# Shaping a minibinder against a Streptomyces YbjN domain-containing protein

The site on this YbjN domain-containing protein from Streptomyces posed a problem of mixed chemistry. One helix displayed nonpolar side chains among charged and polar ones, with loops on either side. A binder had to cover the greasy surface while leaving the neighboring polar groups with partners or access to water.

Target sequence: MTTQVVSVEQQYRALLDGDGLTFSPTRPAPTGGFMVSLAGSERTFPVSRFTAEDLSGYIRDYAHRVTEESLFYGAWVDGGLVYLDLSVNVQDRAQAVAFGRLESQLAIFDVANCEVVSL

The starting binder, 71 residues in three helices: MTKAERREKVLKQFDEAIKELKEGDTSQISEETVEMMVNAIEEMKEVLKEEDGSEEEIAKIKEKWRELAGI

Predicted structure:
Amino acid sequence: MTTQVVSVEQQYRALLDGDGLTFSPTRPAPTGGFMVSLAGSERTFPVSRFTAEDLSGYIRDYAHRVTEESLFYGAWVDGGLVYLDLSVNVQDRAQAVAFGRLESQLAIFDVANCEVVSL
Amino acid sequence: MTKAERREKVLKQFDEAIKELKEGDTSQISEETVEMMVNAIEEMKEVLKEEDGSEEEIAKIKEKWRELAGI
Repeated sequence: MTTQVVSVEQQYRALLDGDGLTFSPTRPAPTGGFMVSLAGSERTFPVSRFTAEDLSGYIRDYAHRVTEESLFYGAWVDGGLVYLDLSVNVQDRAQAVAFGRLESQLAIFDVANCEVVSL
Repeated sequence: MTKAERREKVLKQFDEAIKELKEGDTSQISEETVEMMVNAIEEMKEVLKEEDGSEEEIAKIKEKWRELAGI
């Protein structure tokens, strides 16, 4: 019954402090399974130009799809760029690998082991 | 990369997905579900092989596949 609500400002701050984010408007972040990113959902920004409004805008632009398809937002910083994307949590390993290949992903993320699995 | 080269790369990825479903750890899904998922990928491959293959039809089949997977 209780949900944890984190403001966009808090998410923005955490992301800039180096914390990768996985979040959903209705579900807690997964603790197991695999995260598989969806083709065509990625948006990138230079870190130096990235604002809380940019994050809020991405969340709003995809809110309908995220709700209907039970997706997670993802955000992380690498090489001076901010990456935003959408992903699904898949429990079965073979299914996750297969889906990652269908989505043309180079890797999927093993949540419980905190490991990138190259495809 | 040409359109034909991109298509061949995607077809290869689809073949790898089928291999994983047939040979990988599928302990959390039934054999029937595996078969249905493989058949959906085979259907996507046939659509993609056509010169004017429909991205819309592939997207619909992917949506069905995700439904079977519960995602």

All structures and binding changes described here came from a computer model's assessment of each interface, and none was measured. Each candidate was built from, and compared with, the best design so far, called the reference.

## Along the target's helix

The first candidate carried I41M, in the binder's second helix, and against the reference it lost on predicted affinity. Both isoleucine and methionine rested against target Leu102, although binder Glu16 lost contact with target Arg101 after the substitution. The branched, less flexible isoleucine may have offered the leucine a better-defined surface.

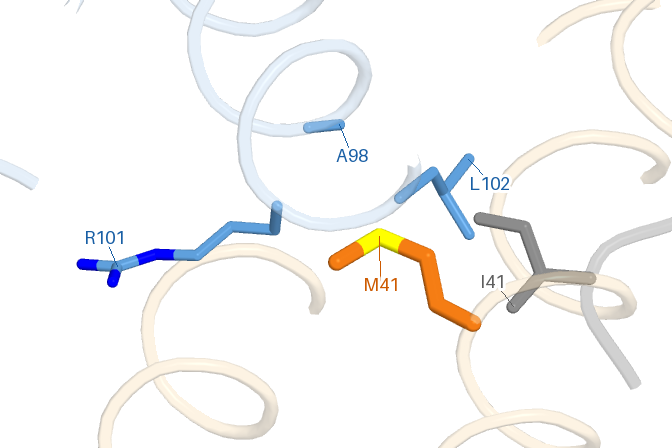
I41M beside target Ala98, Arg101 and Leu102, with the old side chain in gray, the new one in orange and the target's residues in blue. In every panel, a dashed line is a polar contact in that particular model; the text goes by what most predictions agree on, which may be fewer bonds.

The next substitution, E20G in the binder's first helix, was predicted to weaken binding greatly. Binder Glu20 had lain against target Ala94 and Val97, and with glycine the model could not place the binder reliably. Glutamate has a short hydrocarbon stretch that can cover small nonpolar residues. Glycine removed that surface and probably loosened the helix too.

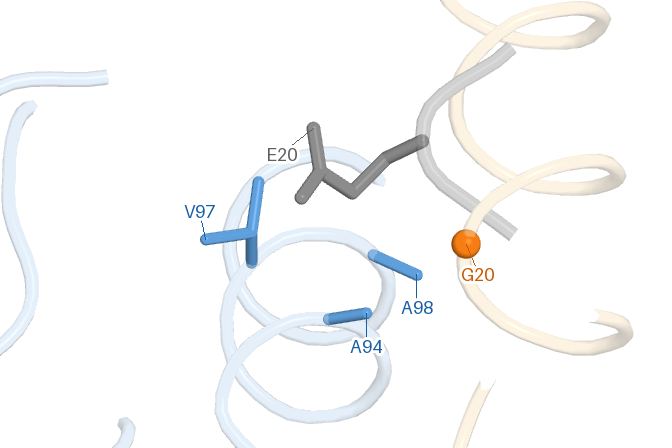
E20G with target Ala94, Val97 and Ala98.

As for Q13W, also in the first helix, the design ended up binding better in the model and became the reference. Binder Gln13 had only grazed target Arg101, whereas tryptophan settled against target Ser104. Elsewhere, binder Lys62 gained a salt bridge to target Glu103.

Binder Asp25 no longer sat near the like charge of target Asp92, although the binder's loop also gave up backbone hydrogen bonds to target Asp92 and Ala94. The broad ring and the more favorable charge arrangement may have outweighed those losses.

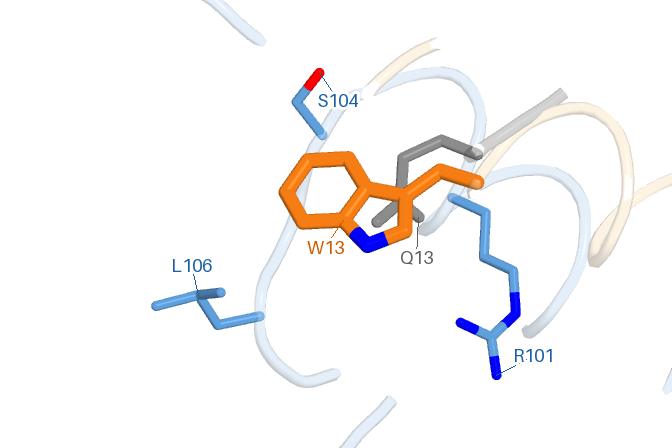
Q13W with target Arg101, Ser104 and Leu106.

Against this reference, a candidate combining the reversal W13Q with M37N in the second helix lost on computed affinity. Binder Gln13 formed a hydrogen bond to target Arg101 in place of the ring's contact with Ser104. Binder Asn37 hydrogen-bonded to target Gln95, which methionine had simply leaned against.

The loop's backbone bonds returned, but binder Trp65 lost contact with target Ala98. New hydrogen bonds do not always repay lost packing, since polar groups must first shed water. Neither substitution could be blamed individually.

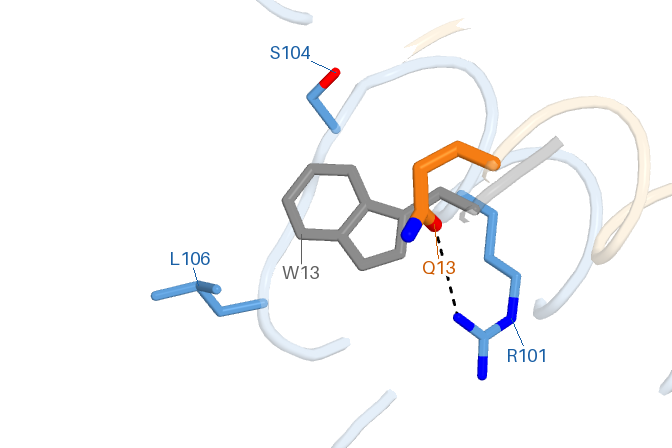
W13Q with target Arg101, Ser104 and Leu106.

## The nonpolar patch around target Phe99

A69L, near the end of the binder's third helix, was expected to weaken binding sharply. Binder Ala69 had only brushed target Gln95, and the leucine candidate yielded no dependable arrangement of the complex. Crowding was one possibility, because bulky binder Trp65 sat one helical turn away, but there were no contacts to confirm it.

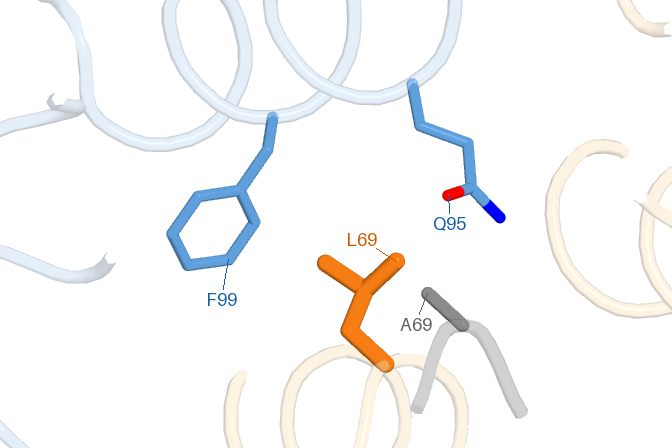
A69L with target Gln95 and Phe99.

With I29L in the loop after the first helix and W65L in the third helix, modelled binding ended up far worse. Binder Ile29 had nestled against target Asp92 and Gln95, while binder Trp65 had spanned target Ala98, Phe99 and Leu102. The new complex was too uncertain to interpret. Both substitutions kept nonpolar character while changing shape, and this candidate alone could not separate their effects.

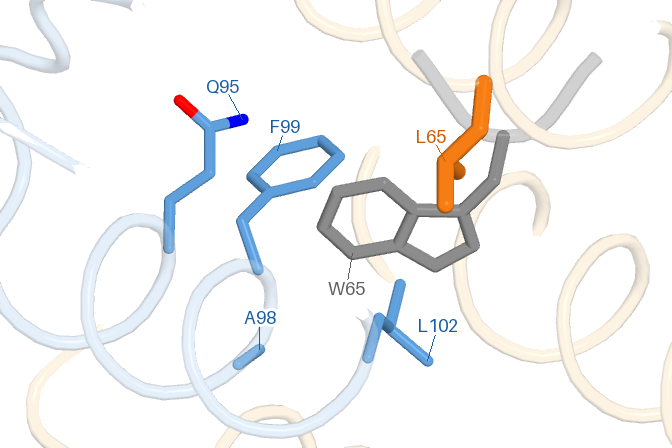
W65L, made alongside I29L, with target Gln95, Ala98, Phe99 and Leu102.

Against the same reference, W65L alone lost on predicted affinity. Leucine retained the contact with target Phe99 but no longer reached Ala98 or Leu102. Binder Met37 and Ala69 now touched target Phe99, and binder Leu21 met target Gln95, as though the surroundings had closed in around the smaller side chain.

This loss was milder than the preceding one, suggesting that I29L had done additional harm. Even moving a side chain's branch point can matter.

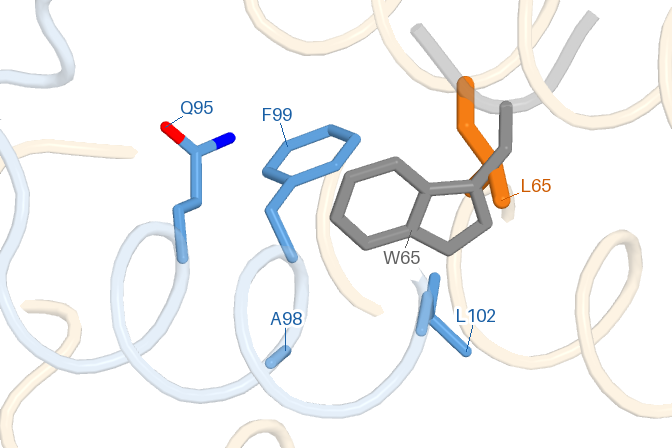
W65L alone, with target Gln95, Ala98, Phe99 and Leu102.

Pairing W13Q with W65L was predicted to strengthen binding, and both were carried into the reference. Binder Gln13 lay against target Arg101, where tryptophan had contacted Ser104. Binder Leu65 again kept only target Phe99, with the same gains by binder Leu21, Met37 and Ala69.

This candidate amounted to the starting sequence plus W65L. Leucine at binder position 65 was therefore favored alongside Gln13 and disfavored alongside Trp13. The contacts did not explain that dependence, but it showed why a substitution has to be judged in its sequence context.

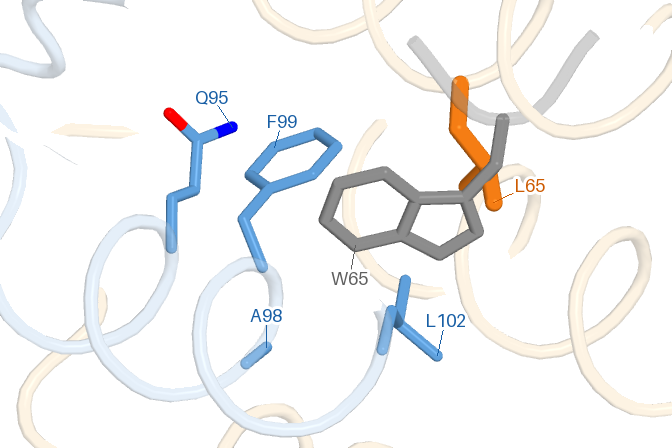
W65L, made alongside W13Q, with target Gln95, Ala98, Phe99 and Leu102.

## An outlying binder loop and the surroundings of target Leu102

As for E51S, the design ended up binding about as well in the model, and the reference was retained. Binder position 51, in the loop between the second and third helices, made no lasting target contact with either side chain. Contacts elsewhere shifted: binder Glu16 gained a salt bridge to target Arg101, while binder Lys62 lost its bridge to target Glu103 and binder Met44 left target Leu102. Such rearrangements evidently could occur without a net change.

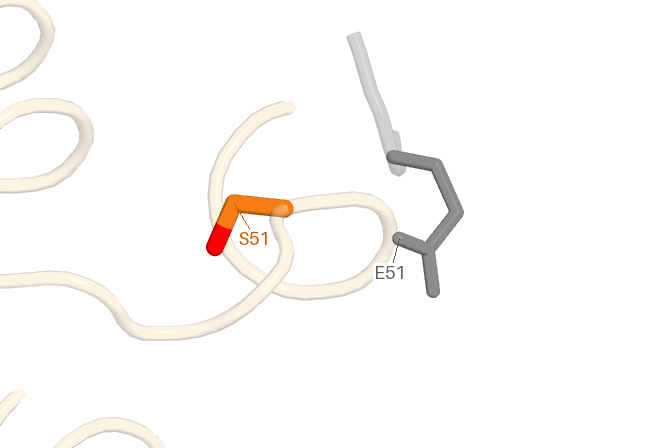
E51S, with no target residue near enough to be drawn.

Against the reference, the candidate with Q13I and the second-helix substitution M44Q lost heavily on computed affinity. Binder Ile13 contacted target Leu102 instead of Arg101. Binder Met44 had also touched Leu102, but glutamine found no stable partner. Binder Ile41 lost that same leucine, and binder Ile71 lost target Val90.

The Met44 contact had disappeared harmlessly in the previous candidate, so its loss alone was an unlikely explanation. A wider disturbance of nonpolar packing seemed more plausible, with either substitution potentially responsible.

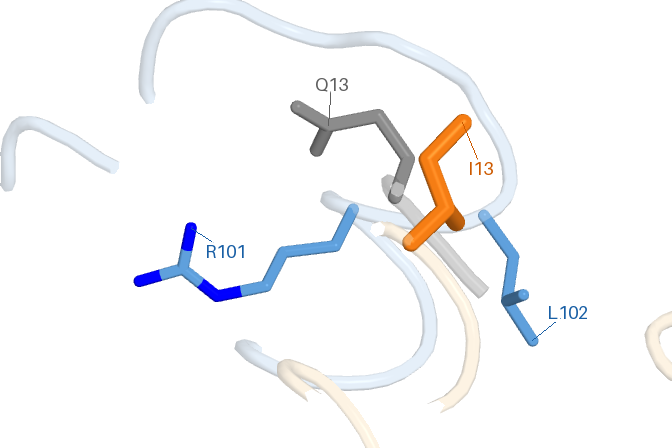
Q13I with target Arg101 and Leu102.

K62R, in the third helix, was expected to strengthen binding and entered the reference. Binder Lys62 had formed a salt bridge with target Glu103. Arginine instead lay against target Ala39 and Glu103 and hydrogen-bonded to Ser104 and the backbone of Leu102. Its flat guanidinium group can donate hydrogen bonds in several directions, which probably suited the exposed oxygens at the end of the target's helix.

Binder Gln13 also engaged target Ser104, and binder Glu16 paired with target Arg101. Some packing by binder Leu21, Met44 and Leu65 was lost.

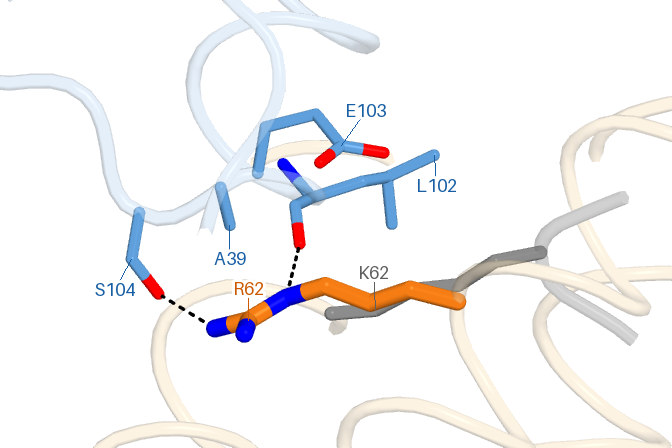
K62R, with the old binder laid onto the new pose, beside target Ala39, Leu102, Glu103 and Ser104.

## Target Gln95 and the binder's third helix

With M37Q, predicted binding ended up about the same, so methionine stayed. Binder Gln37 preserved the packing against target Gln95 and added a hydrogen bond to it. Meanwhile, binder Asp25 and Ser27 lost backbone hydrogen bonds to target Ala94 and Asp92, respectively. The gains and losses may have cancelled.

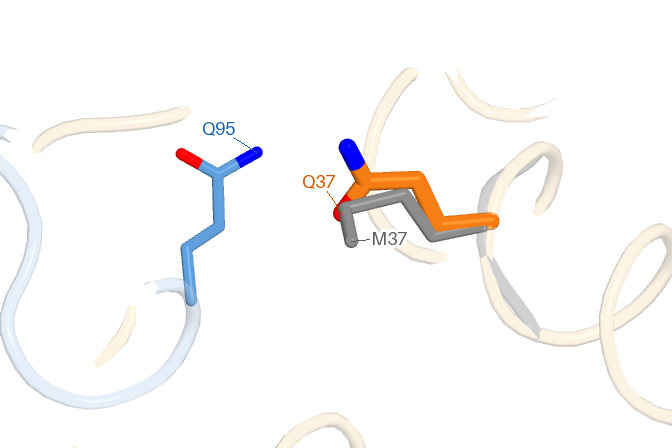
M37Q with target Gln95.

Against the reference, the R66E candidate lost on modelled affinity. Binder Arg66, in the third helix, had sat near the like charge of target Arg65, but it had also touched target Leu38 and formed a salt bridge with Glu103. Glutamate contacted only target Phe99, and binder Glu16 lost its bridge to target Arg101. Relieving a repulsion apparently did not compensate for abandoning useful partners.

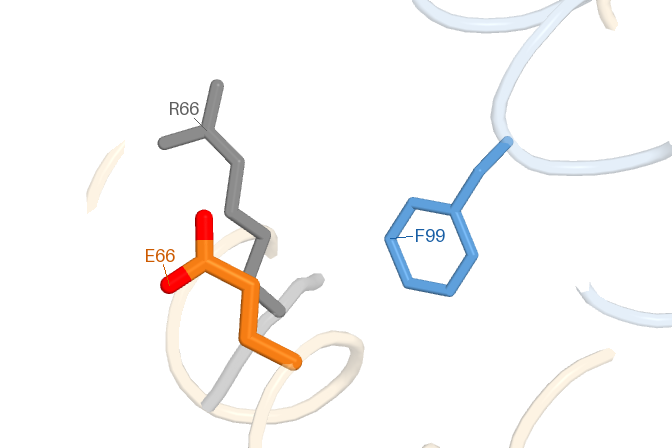
R66E, with the old binder laid onto the new pose, beside target Phe99.

Together, M37N and A69L were predicted to strengthen binding, and both were carried forward. Binder Asn37 replaced methionine's packing against target Gln95 with a hydrogen bond, a natural pairing of amides. Binder Leu69 reached target Phe99, whereas alanine had made no persistent contact. Binder Glu63 also gained a salt bridge to target Arg65, binder Arg66 bonded to the backbone of target Ala39, and binder Leu21 regained target Gln95.

Each substitution had earlier appeared in a losing candidate that still contained binder Trp65. The smaller Leu65 may have made room for Leu69, but other positions differed too, and neither substitution was tested alone in this background.

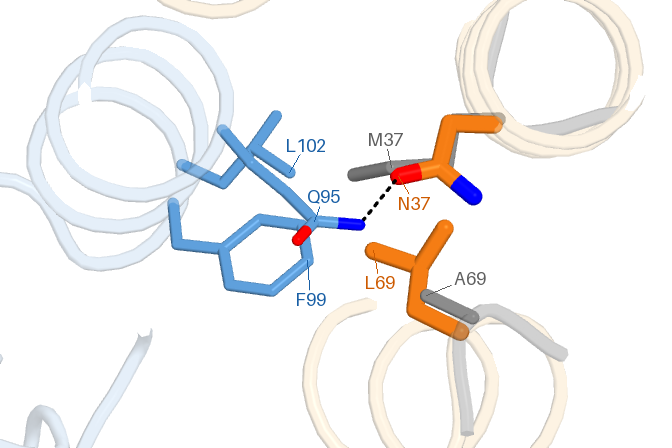
M37N and A69L with target Gln95, Phe99 and Leu102.

## The charged rim at target Arg101 and Asp92

As for E16K in the first helix, computed binding ended up about the same, and the reference stood. Binder Glu16 had formed a salt bridge with target Arg101. Lysine kept the packing against that arginine but brought a like charge close to it, while binder Gln13 moved from target Ser104 to Arg101. The contacts did not explain the tie, though water may have screened the charges.

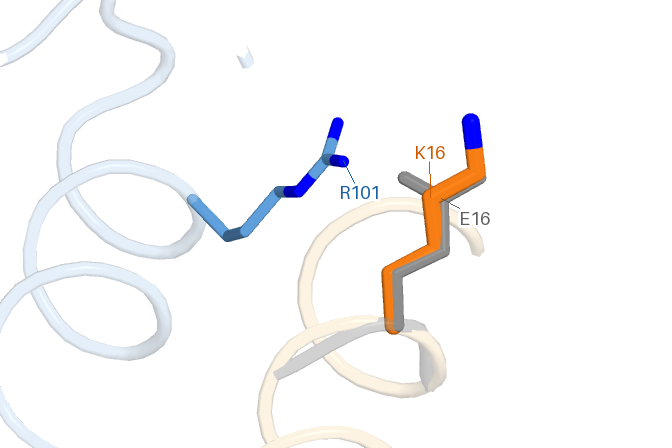
E16K with target Arg101.

Against the reference, the candidate combining Q28S in the loop with the reversal N37M lost on predicted affinity. Binder Gln28 had provided packing and a backbone hydrogen bond to target Asp92, whereas serine offered only a hydrogen bond. Binder Met37 touched target Gln95 without bonding to it.

Binder Asp25 and Ser27 also lost their backbone bonds, and binder Leu21 left target Gln95. The loop seemed less securely seated, although the cost could not be assigned to either substitution.

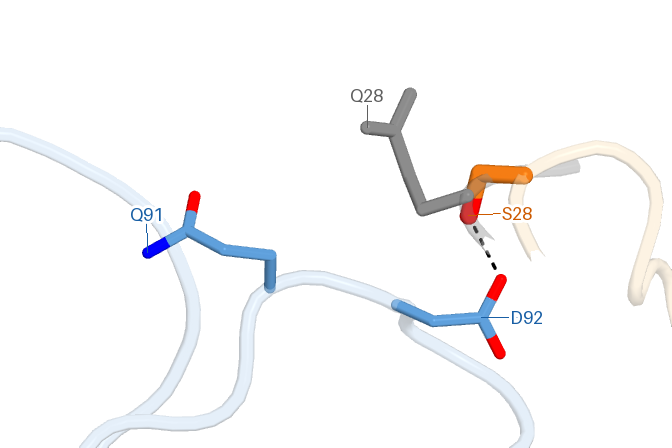
Q28S with target Gln91 and Asp92.

## The interface as a whole

The best design carried M37N, K62R, W65L and A69L relative to the start. It was predicted to bind far better than the starting binder, and its interface was modelled with confidence.

Final sequence: MTKAERREKVLKQFDEAIKELKEGDTSQISEETVEMNVNAIEEMKEVLKEEDGSEEEIAKIREKLRELLGI

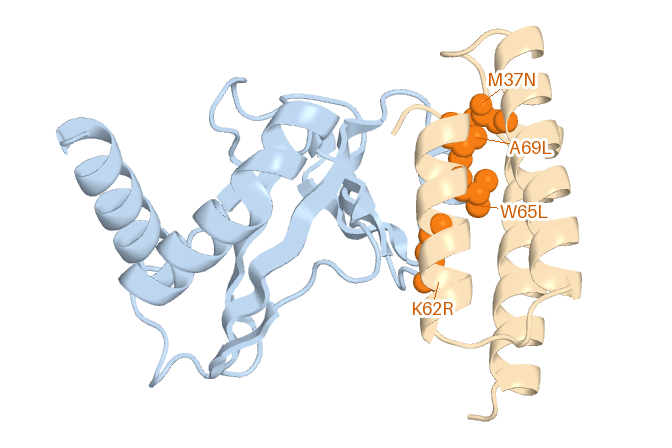
The whole final complex, with the target in pale blue, the binder in pale orange and the side chains that differ from the start as orange spheres.

The predictions favored a nonpolar center over target Ala98, Phe99 and Leu102, supplied by binder Phe14, Ala17, Leu21, Ile41, Leu65, Leu69 and Ile71. Shape and context mattered there. Isoleucine was preferred to methionine at binder position 41, Leu65 was favored alongside Gln13, and Leu69 succeeded in a design that also had Leu65, Arg62 and Asn37.

Around that center, they favored polar side chains matched to nearby partners: binder Arg62 at the end of the target's helix, binder Arg66 beside target Glu103, and an amide at binder position 37 facing target Gln95. Binder positions 16 and 51 tolerated the substitutions tried. The predictions argued against glycine at binder position 20, glutamate at 66, the Q13I and M44Q pair, and probably leucine in place of Ile29 in the loop that met target Asp92.